Mutational Study of a Nanobody Against a DUF211 Protein

A lone tyrosine, set in a helix among three glutamates, distinguished the site studied on a DUF211 domain-containing protein from unclassified Candidatus Bathyarchaeota. None of the nanobodies described here was made or assayed; all structures and binding effects were predicted.

Target sequence: MVKKGIRHIVLDVLKPHQPGLPEFAEYICELKEVNRADVSLIEMDERTDSLKVVIDGNSVNFENLKEHISKIGAVIHSVDQVIVEEYPSRQQ

Starting nanobody: QVQLQESGGGLVQAGGSLRLSCAASGSSISSLSAGWYRQAPGKQREFVAISVGEVALYAGSVKGRFTISRDNAKNTVYLQMNSLEPEDTAVYYCNVGNPFTGYWGQGTQVTVSA

Folding the sequences together gives this model.
Amino acid sequence: MVKKGIRHIVLDVLKPHQPGLPEFAEYICELKEVNRADVSLIEMDERTDSLKVVIDGNSVNFENLKEHISKIGAVIHSVDQVIVEEYPSRQQ
Amino acid sequence: QVQLQESGGGLVQAGGSLRLSCAASGSSISSLSAGWYRQAPGKQREFVAISVGEVALYAGSVKGRFTISRDNAKNTVYLQMNSLEPEDTAVYYCNVGNPFTGYWGQGTQVTVSA
């Protein structure tokens, strides 16, 4: 049986202005299932940043990610792309 | 409901150190993010440090000089400030929980003289 898991997910994220993008990207990468976080500022209003967040990882847990970023005030506005990948099982 | 009280501010010479405390009451903050922000006169409030679980994040201007820590038994968050500079002069605020909807303290003044 092959394993299936999210390898790539693109999010539209709304967050407070601070902490800034560098700290936010580092914080996302604290999740063990996340290998890479690409964070881009799309729009900034008086109170919030709107971000495109591209995450690559191994079997990314969406609810865990959502909870993780909510701890610093970030909310997911939309999920814009998801790539799920099947892995060959290491069963031989 | 959480209430926050900052303390430990004061006047210090450049190069000196201060330790700020943020004592929480009402409920435990051990599962919440906790952070420090500061506001100089005529400026917007700016990020200093945040503690989320075992992770600590710092603004670039304070990295290496300031350390955030917690004592969950005392329901308290600390900011150790070393190698203070006059530009660190500000009112320092504690924030617990979500920066949008979380709890804020009343602030403690830090003044760094040349």
């Amino acid at each position: 049986m092959v394993k299936k898991g999210i390898r790539h997910i693109v999010l539209d994220v709304l967050k407070p202005h601070q902490p800034g993008l560098p700290e936010f990207a580092e914080y996302i990468c604290e999740l063990k299932e996340v290998n890479r976080a690409d964070v881009s500022l799309i729009e900034m209003d008086e109170r919030t940043d709107s971000l495109k967040v591209v995450i690559d990882g191994n079997s990314v847990n969406f609810e865990n990610l959502k909870e993780h970023i909510s701890k610093i005030g970030a909310v997911i506005h939309s999920v814009d792309q998801v790539i799920v990948e099947e892995y060959p099982s290491r069963q031989q | 409901q959480v209430q926050l009280q900052e303390s430990g501010g004061g006047l210090v010479q450049a190069g000196g150190s201060l330790r700020l405390s943020c004592a929480a009451s009402g409920s435990s903050i051990s599962s919440l993010s906790a952070g420090w922000y500061r506001q100089a006169p005529g400026k917007q409030r700016e990020f200093v440090a945040i503690s989320v679980g075992e992770v600590a994040l710092y603004a670039g201007s304070v990295k290496g000089r300031f350390t955030i820590s917690r004592d969950n038994a005392k329901n308290t968050v600390y900011l150790q400030m070393n190698s203070l500079e006059p530009e660190d002069t500000a009112v320092y605020y504690c924030n617990v929980g979500n920066p949008f909807t979380g709890y804020w303290g009343q602030g403690t003044q830090v003044t760094v003289s040349a």

Numbering ran sequentially along each chain rather than by an antibody scheme. In the starting model, the binder's CDR2 lay against the target's helices: Ile50 met target Ile72, Val52 target Tyr27 and Lys71, Val55 target Glu30, and Leu57 target Glu23 and Tyr27. Ser33 of CDR1 hydrogen-bonded to the backbone of target Lys71. Framework Phe47 covered target Gln18, Pro19 and Glu23, with a backbone hydrogen bond to the glutamine. In CDR3, Asn98 touched target Gly73, Pro99 target Pro16, and Phe100 target Pro16 and Thr48. Each trial mutated the best binder so far, the incumbent, and was compared with it.

Trial 1 combined Ile50 to Phe, Leu57 to Phe, Tyr58 to Asn and Phe100 to Val, and underperformed in silico. No reliable complex emerged. Two new rings may have crowded the surface formed by target Ile72, Glu23 and Tyr27, although no mutation could be singled out.

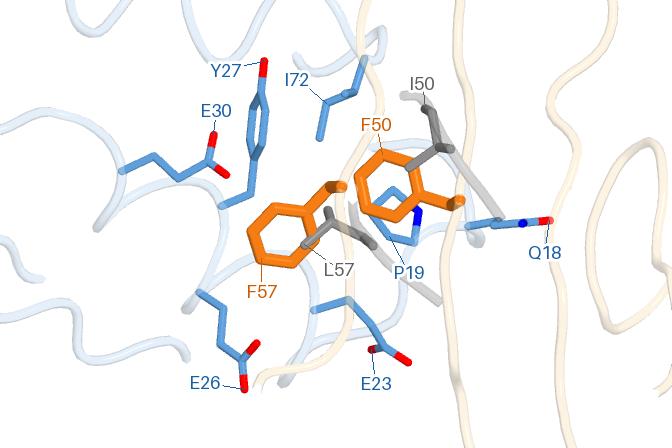
Leu57 to Phe and Ile50 to Phe near target Glu23, Tyr27 and Ile72, with old side chains gray, new ones orange and target residues blue. Dashes in these pictures mark polar contacts in a single prediction; a bond that most other predictions lack is treated as absent in the text.

Trial 2, Phe100 to Asn, was predicted to be strongly beneficial and became the incumbent. This CDR3 residue kept its contact with target Pro16 but exchanged target Thr48 for Arg47, gaining hydrogen bonds that involved both partners' backbones. A small amide, able to donate and accept hydrogen bonds, probably suited this target loop better than a nonpolar ring.

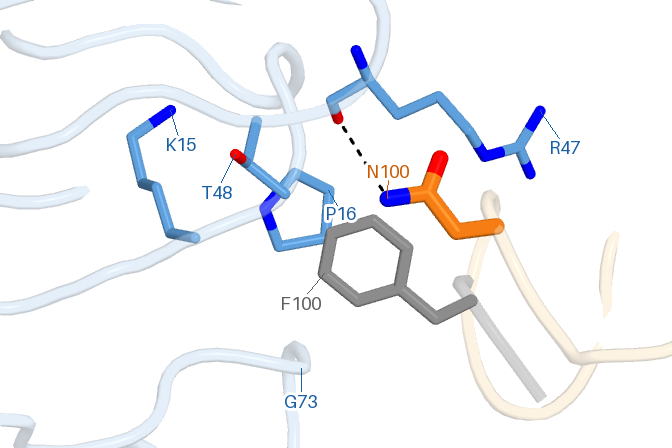
Phe100 to Asn beside target Pro16, Arg47 and Thr48.

In trial 3, Val52 to Ile with Gly97 to Arg underperformed severely in silico. The valine had rested on target Tyr27 and Lys71, while the CDR3 glycine had only grazed that lysine. Added bulk or charge repulsion could have interfered, but the variant's placement was too uncertain to tell.

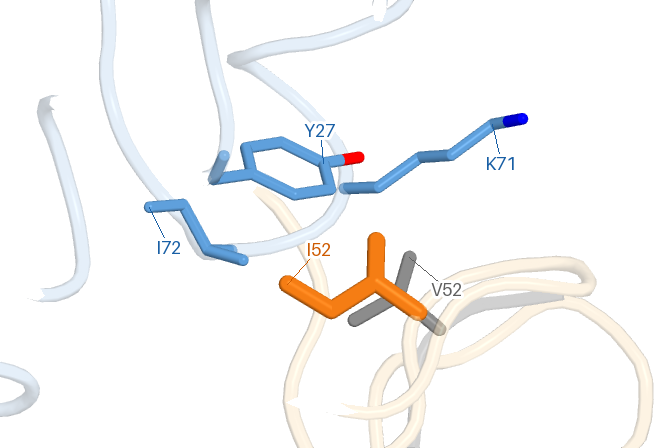
Val52 to Ile near target Tyr27, Lys71 and Ile72.

Trial 4 introduced Ser31 to Thr, Ser33 to Pro, Ala34 to Val and Asn100 to Phe, and was predicted to be highly deleterious. In CDR1, positions 31 and 34 made no lasting contact, and the proline replaced a hydrogen bond to target Lys71 with packing. Phenylalanine regained target Thr48 but forfeited the hydrogen bonds to target Arg47, a plausible cost despite renewed packing by binder Ile50 and Asn98.

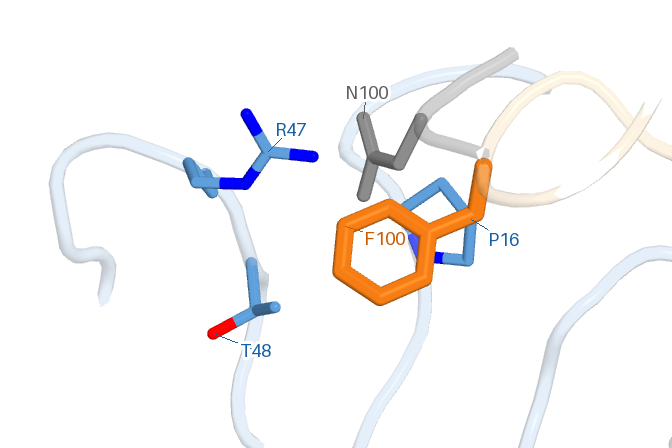
Asn100 to Phe with target Pro16, Arg47 and Thr48.

Val52 to Thr, Leu57 to Phe, Tyr58 to Phe and Ala59 to Pro, together in trial 5, underperformed badly in silico. Both residues resting on target Tyr27 changed, as did two that skimmed target Glu23. Without a dependable model, disturbed packing could not be distinguished from backbone strain caused by proline.

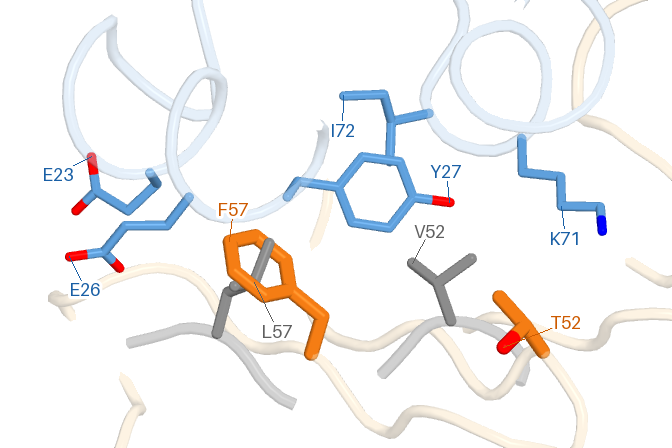
Leu57 to Phe and Val52 to Thr near target Glu23, Tyr27 and Lys71.

Trial 6 comprised Ser33 to Gly, Tyr58 to Met, Asn98 to Ala and Pro99 to Glu, and was predicted to be strongly deleterious. It removed the hydroxyl bonded to target Lys71 and the ring lying on target Pro16. Either loss might explain why no convincing binding mode appeared.

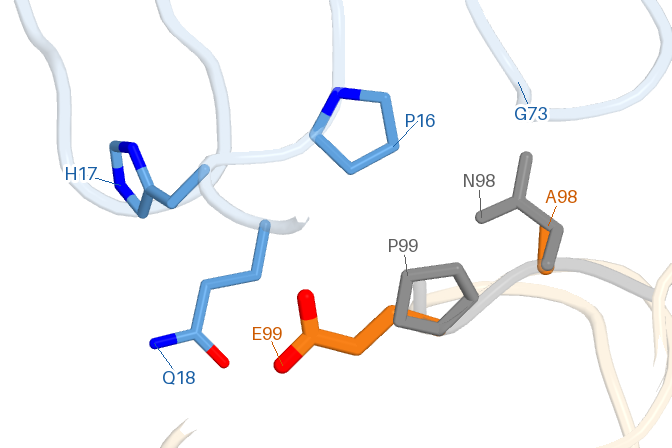
Asn98 to Ala and Pro99 to Glu, overlaid on the earlier pose near target Pro16 and Gly73.

With Ser33 to Ala, Val52 to Tyr, Ala59 to Val and Pro99 to Thr, trial 7 underperformed by a wide margin in silico. The same hydroxyl and ring were removed, and tyrosine may have been too large for the space beside target Tyr27 and Lys71. The binder could not be placed reliably.

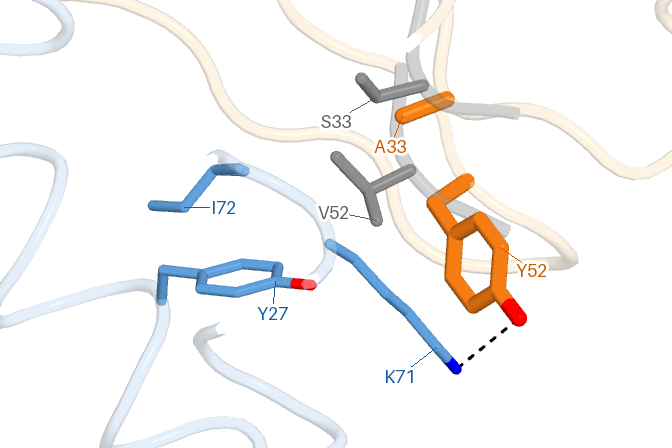
Val52 to Tyr and Ser33 to Ala beside target Tyr27, Lys71 and Ile72.

Trial 8, Val52 to Ala with Leu57 to Ile, was predicted to be deleterious. Alanine still reached target Tyr27 but no longer Lys71. Isoleucine added target Pro19 and Glu23 to its tyrosine contact, while binder Phe47 lost that glutamate. The broader contact at position 57 apparently did not offset these losses.

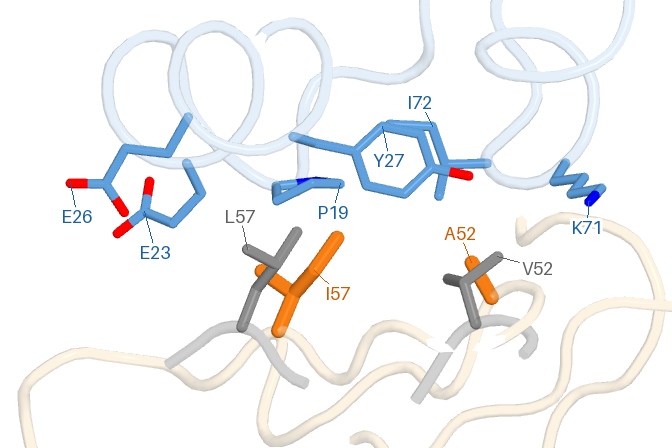
Leu57 to Ile and Val52 to Ala among target Pro19, Glu23, Tyr27 and Lys71.

Leu57 to Thr, alone in trial 9, greatly underperformed in silico. Leucine had lain against target Tyr27, and its replacement left no well-defined complex. The shorter, more polar, beta-branched threonine presumably covered the aromatic ring poorly.

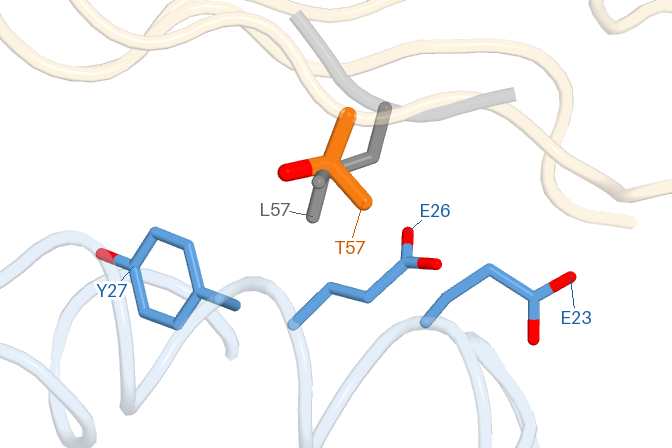
Leu57 to Thr facing target Glu23, Glu26 and Tyr27.

Trial 10 paired Ser33 to Pro with Gly53 to Asp and outperformed the incumbent in silico, so both were carried forward. Proline gave up the hydrogen bond to target Lys71 and only brushed it. In CDR2, where glycine had made no stable contact, aspartate packed against that lysine and formed a salt bridge. Charge pairing was the likelier source of the gain, though it was not isolated.

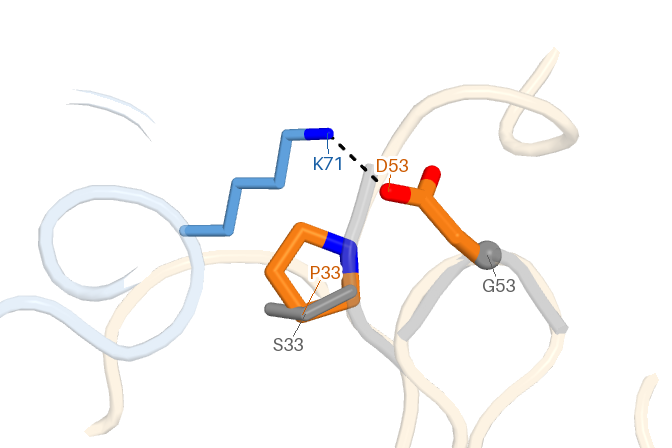
Ser33 to Pro and Gly53 to Asp around target Lys71.

In trial 11, Pro33 to His, Leu57 to Lys, Pro99 to Gly and Asn100 to Glu were predicted to be severely deleterious as a set. No trustworthy pose remained, perhaps because the partners of target Tyr27, Pro16 and Arg47 were all replaced at once. Offering opposite charges to target Glu23 and Arg47 did not suffice.

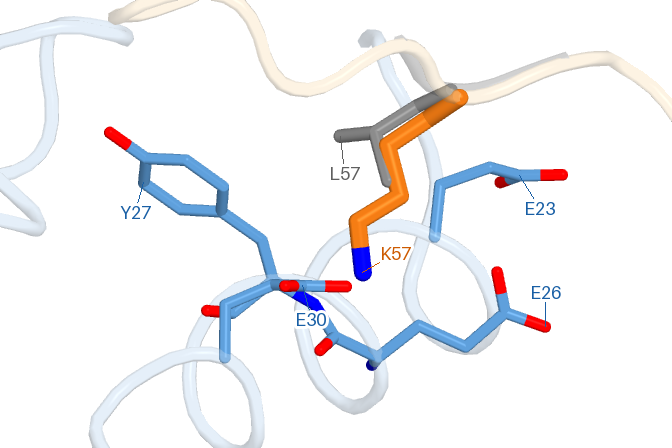
Leu57 to Lys, overlaid on the earlier pose near target Glu23, Glu26, Tyr27 and Glu30.

Trial 12, Asp53 to Ser with Leu57 to Val, underperformed heavily in silico. The salt bridge to target Lys71 became an ordinary hydrogen bond. Valine retained target Glu23 and Tyr27, but binder Val52 lost target Ile72. The missing charge and the shorter side chain could both have contributed.

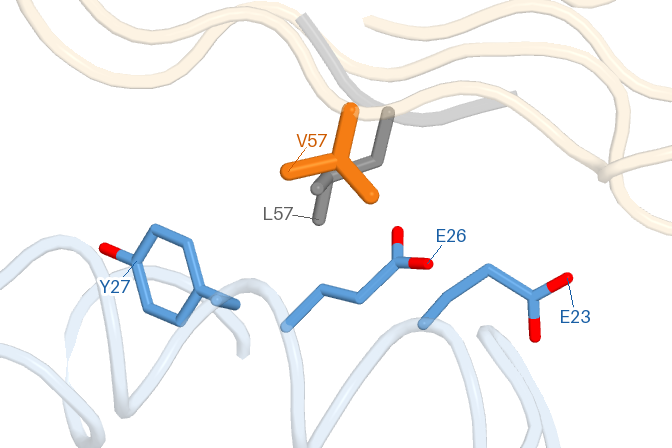
Leu57 to Val beside target Glu23, Glu26 and Tyr27.

Thr101 to Asp, in trial 13, was predicted to be neutral, and the incumbent stayed. This CDR3 position went from no persistent contact to a salt bridge with target Arg47. The cost of shedding water from both charges may have cancelled their attraction.

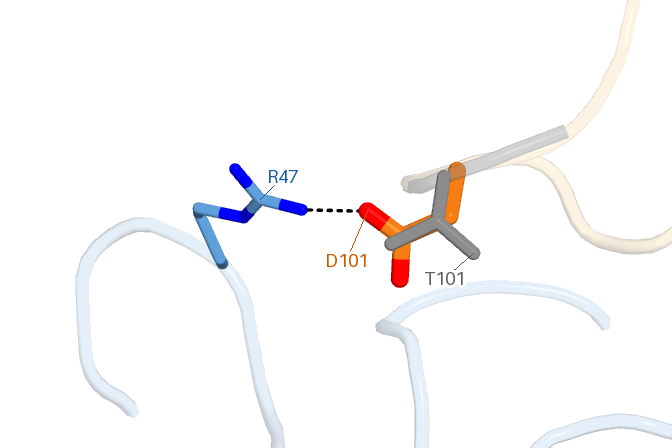
Thr101 to Asp with target Arg47.

Trial 14 brought together Pro33 to Asp, Asp53 to Lys, Leu57 to Gly and Tyr58 to Arg, and was predicted to be highly deleterious. The complex was unresolved. Likely liabilities were a positive charge where aspartate had paired with target Lys71, and the removal of the leucine covering target Glu23 and Tyr27.

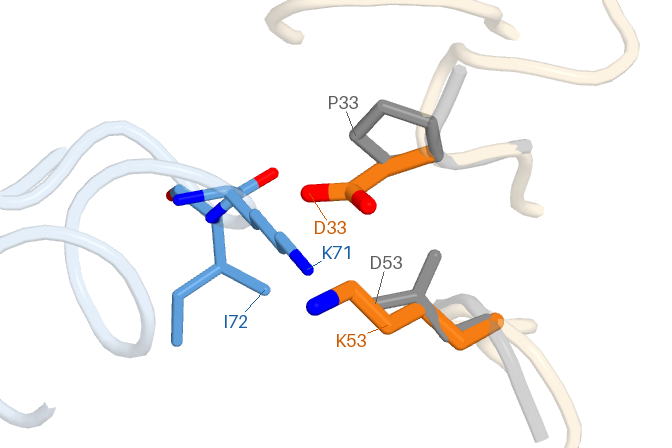
Asp53 to Lys and Pro33 to Asp, overlaid on the earlier pose near target Lys71 and Ile72.

In trial 15, Val52 to Leu with Ala59 to Asn underperformed sharply in silico. Valine had nestled among target Tyr27, Lys71 and Ile72, whereas alanine had scarcely met target Glu23. Leucine branches farther from the backbone and may have fitted poorly, but no credible pose was available to show this.

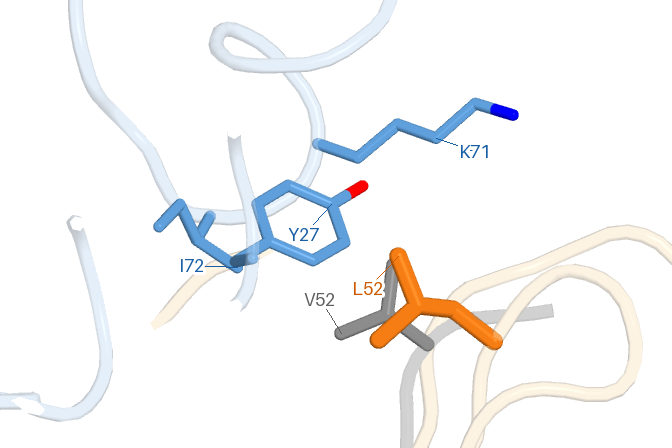
Val52 to Leu near target Tyr27, Lys71 and Ile72.

Trial 16 combined Leu32 to Asp, Val52 to Ile, Gly97 to Arg and Thr101 to Asp, and outperformed the incumbent in silico; all four were kept. Isoleucine preserved valine's contacts, arginine grazed target Lys71, and neither new aspartate engaged the target steadily. Binder Pro33 now packed against target Lys71 and binder Asn100 against target Pro16, while binder Asp53 kept only its salt bridge. These small shifts did not clearly explain the gain. Since the mutations at 52 and 97 had fared badly in trial 3, their effect seemed to depend on the surrounding sequence.

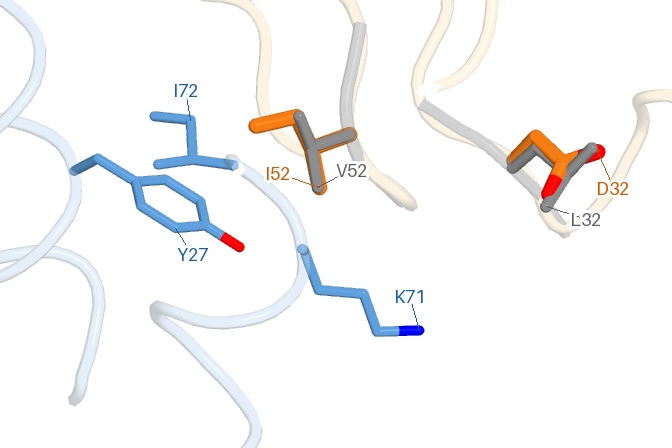
Val52 to Ile and Leu32 to Asp with target Tyr27, Lys71 and Ile72.

Ile52 to Leu, Asp53 to Asn, Ala59 to Met and Asn100 to Pro made up trial 17, predicted to be strongly deleterious. The binder shifted, losing its framework hydrogen bonds to target Gln18. Leucine retained only target Ile72, the salt bridge gave way to a hydrogen bond with the backbone of target Lys71, and proline met target Glu46 instead of Pro16 and Arg47. New packing by binder Ile50 and Val55 apparently could not compensate.

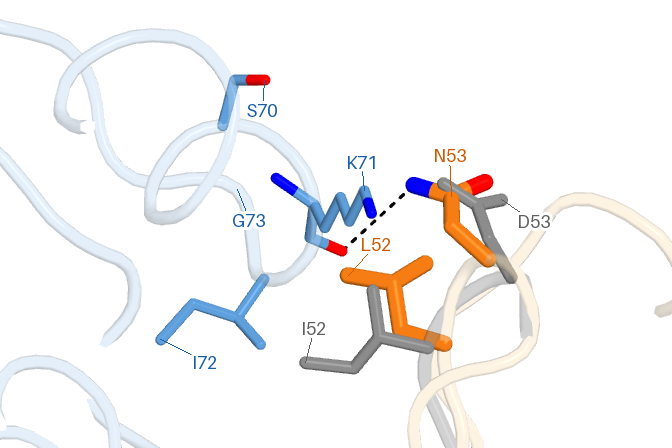
Ile52 to Leu and Asp53 to Asn near target Lys71 and Ile72, with the old binder overlaid on the new pose.

Trial 18, Asn100 to Val, underperformed greatly in silico. Valine kept target Pro16 but lost both packing and hydrogen bonding to target Arg47, and framework Arg45 lost its backbone bond to target Gln18. Because the two side chains are similar in size, this suggested that smallness alone was not enough and that the amide mattered.

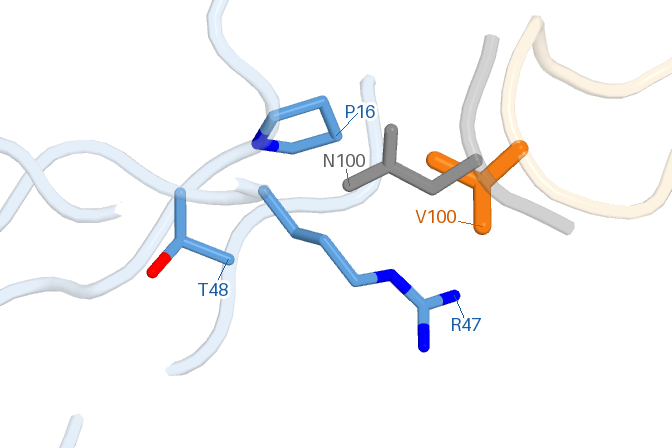
Asn100 to Val beside target Pro16, Arg47 and Thr48.

Trial 19 introduced Ser31 to Glu, Ile52 to Trp, Asp53 to Glu and Asn100 to Asp, and was predicted to be severely deleterious. No reliable arrangement was found. Tryptophan may have overfilled the space by target Tyr27, and aspartate lacked the amide donor that had probably engaged the backbone of target Arg47.

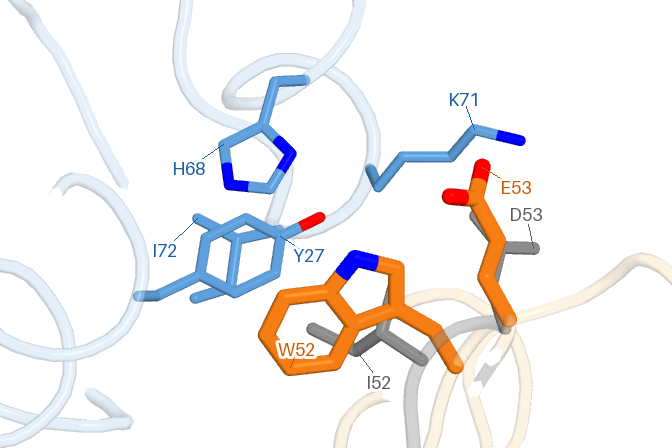
Ile52 to Trp and Asp53 to Glu, overlaid on the earlier pose near target Tyr27, Lys71 and Ile72.

The best design overall came from trial 16 and far outperformed the start in silico, with a confidently modelled interface. It carried Leu32 to Asp, Ser33 to Pro, Val52 to Ile, Gly53 to Asp, Gly97 to Arg, Phe100 to Asn and Thr101 to Asp.

Final nanobody: QVQLQESGGGLVQAGGSLRLSCAASGSSISSDPAGWYRQAPGKQREFVAISIDEVALYAGSVKGRFTISRDNAKNTVYLQMNSLEPEDTAVYYCNVRNPNDGYWGQGTQVTVSA

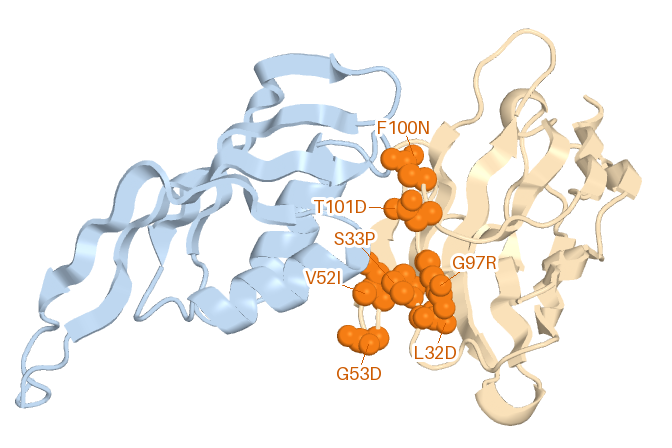
The final complex, with the target pale blue, the binder pale orange and side chains that differ from the start as orange spheres.

The predictions favored a binder with close-fitting aliphatic residues flanked by polar anchors. These were isoleucine or valine at 52, against target Tyr27, Lys71 and Ile72; leucine at 57, over target Glu23 and Tyr27; aspartate at 53 together with proline at 33, around target Lys71; and asparagine at 100, bonded to the backbone of target Arg47. Single mutations supported the choices at 57 and 100, while the others rested on combinations. Unmutated binder residues completed the modelled interface: Arg45 and Phe47 held target Gln18, Val55 met target Glu30, Lys63 paired with target Glu26, and Asn98 lay on target Pro16.

The predictions disfavored variants that replaced binder Leu57 or Asn100, removed or reversed the charge at 53, or put an aromatic, smaller, polar or differently branched residue at 52. An added salt bridge did not by itself guarantee better predicted binding.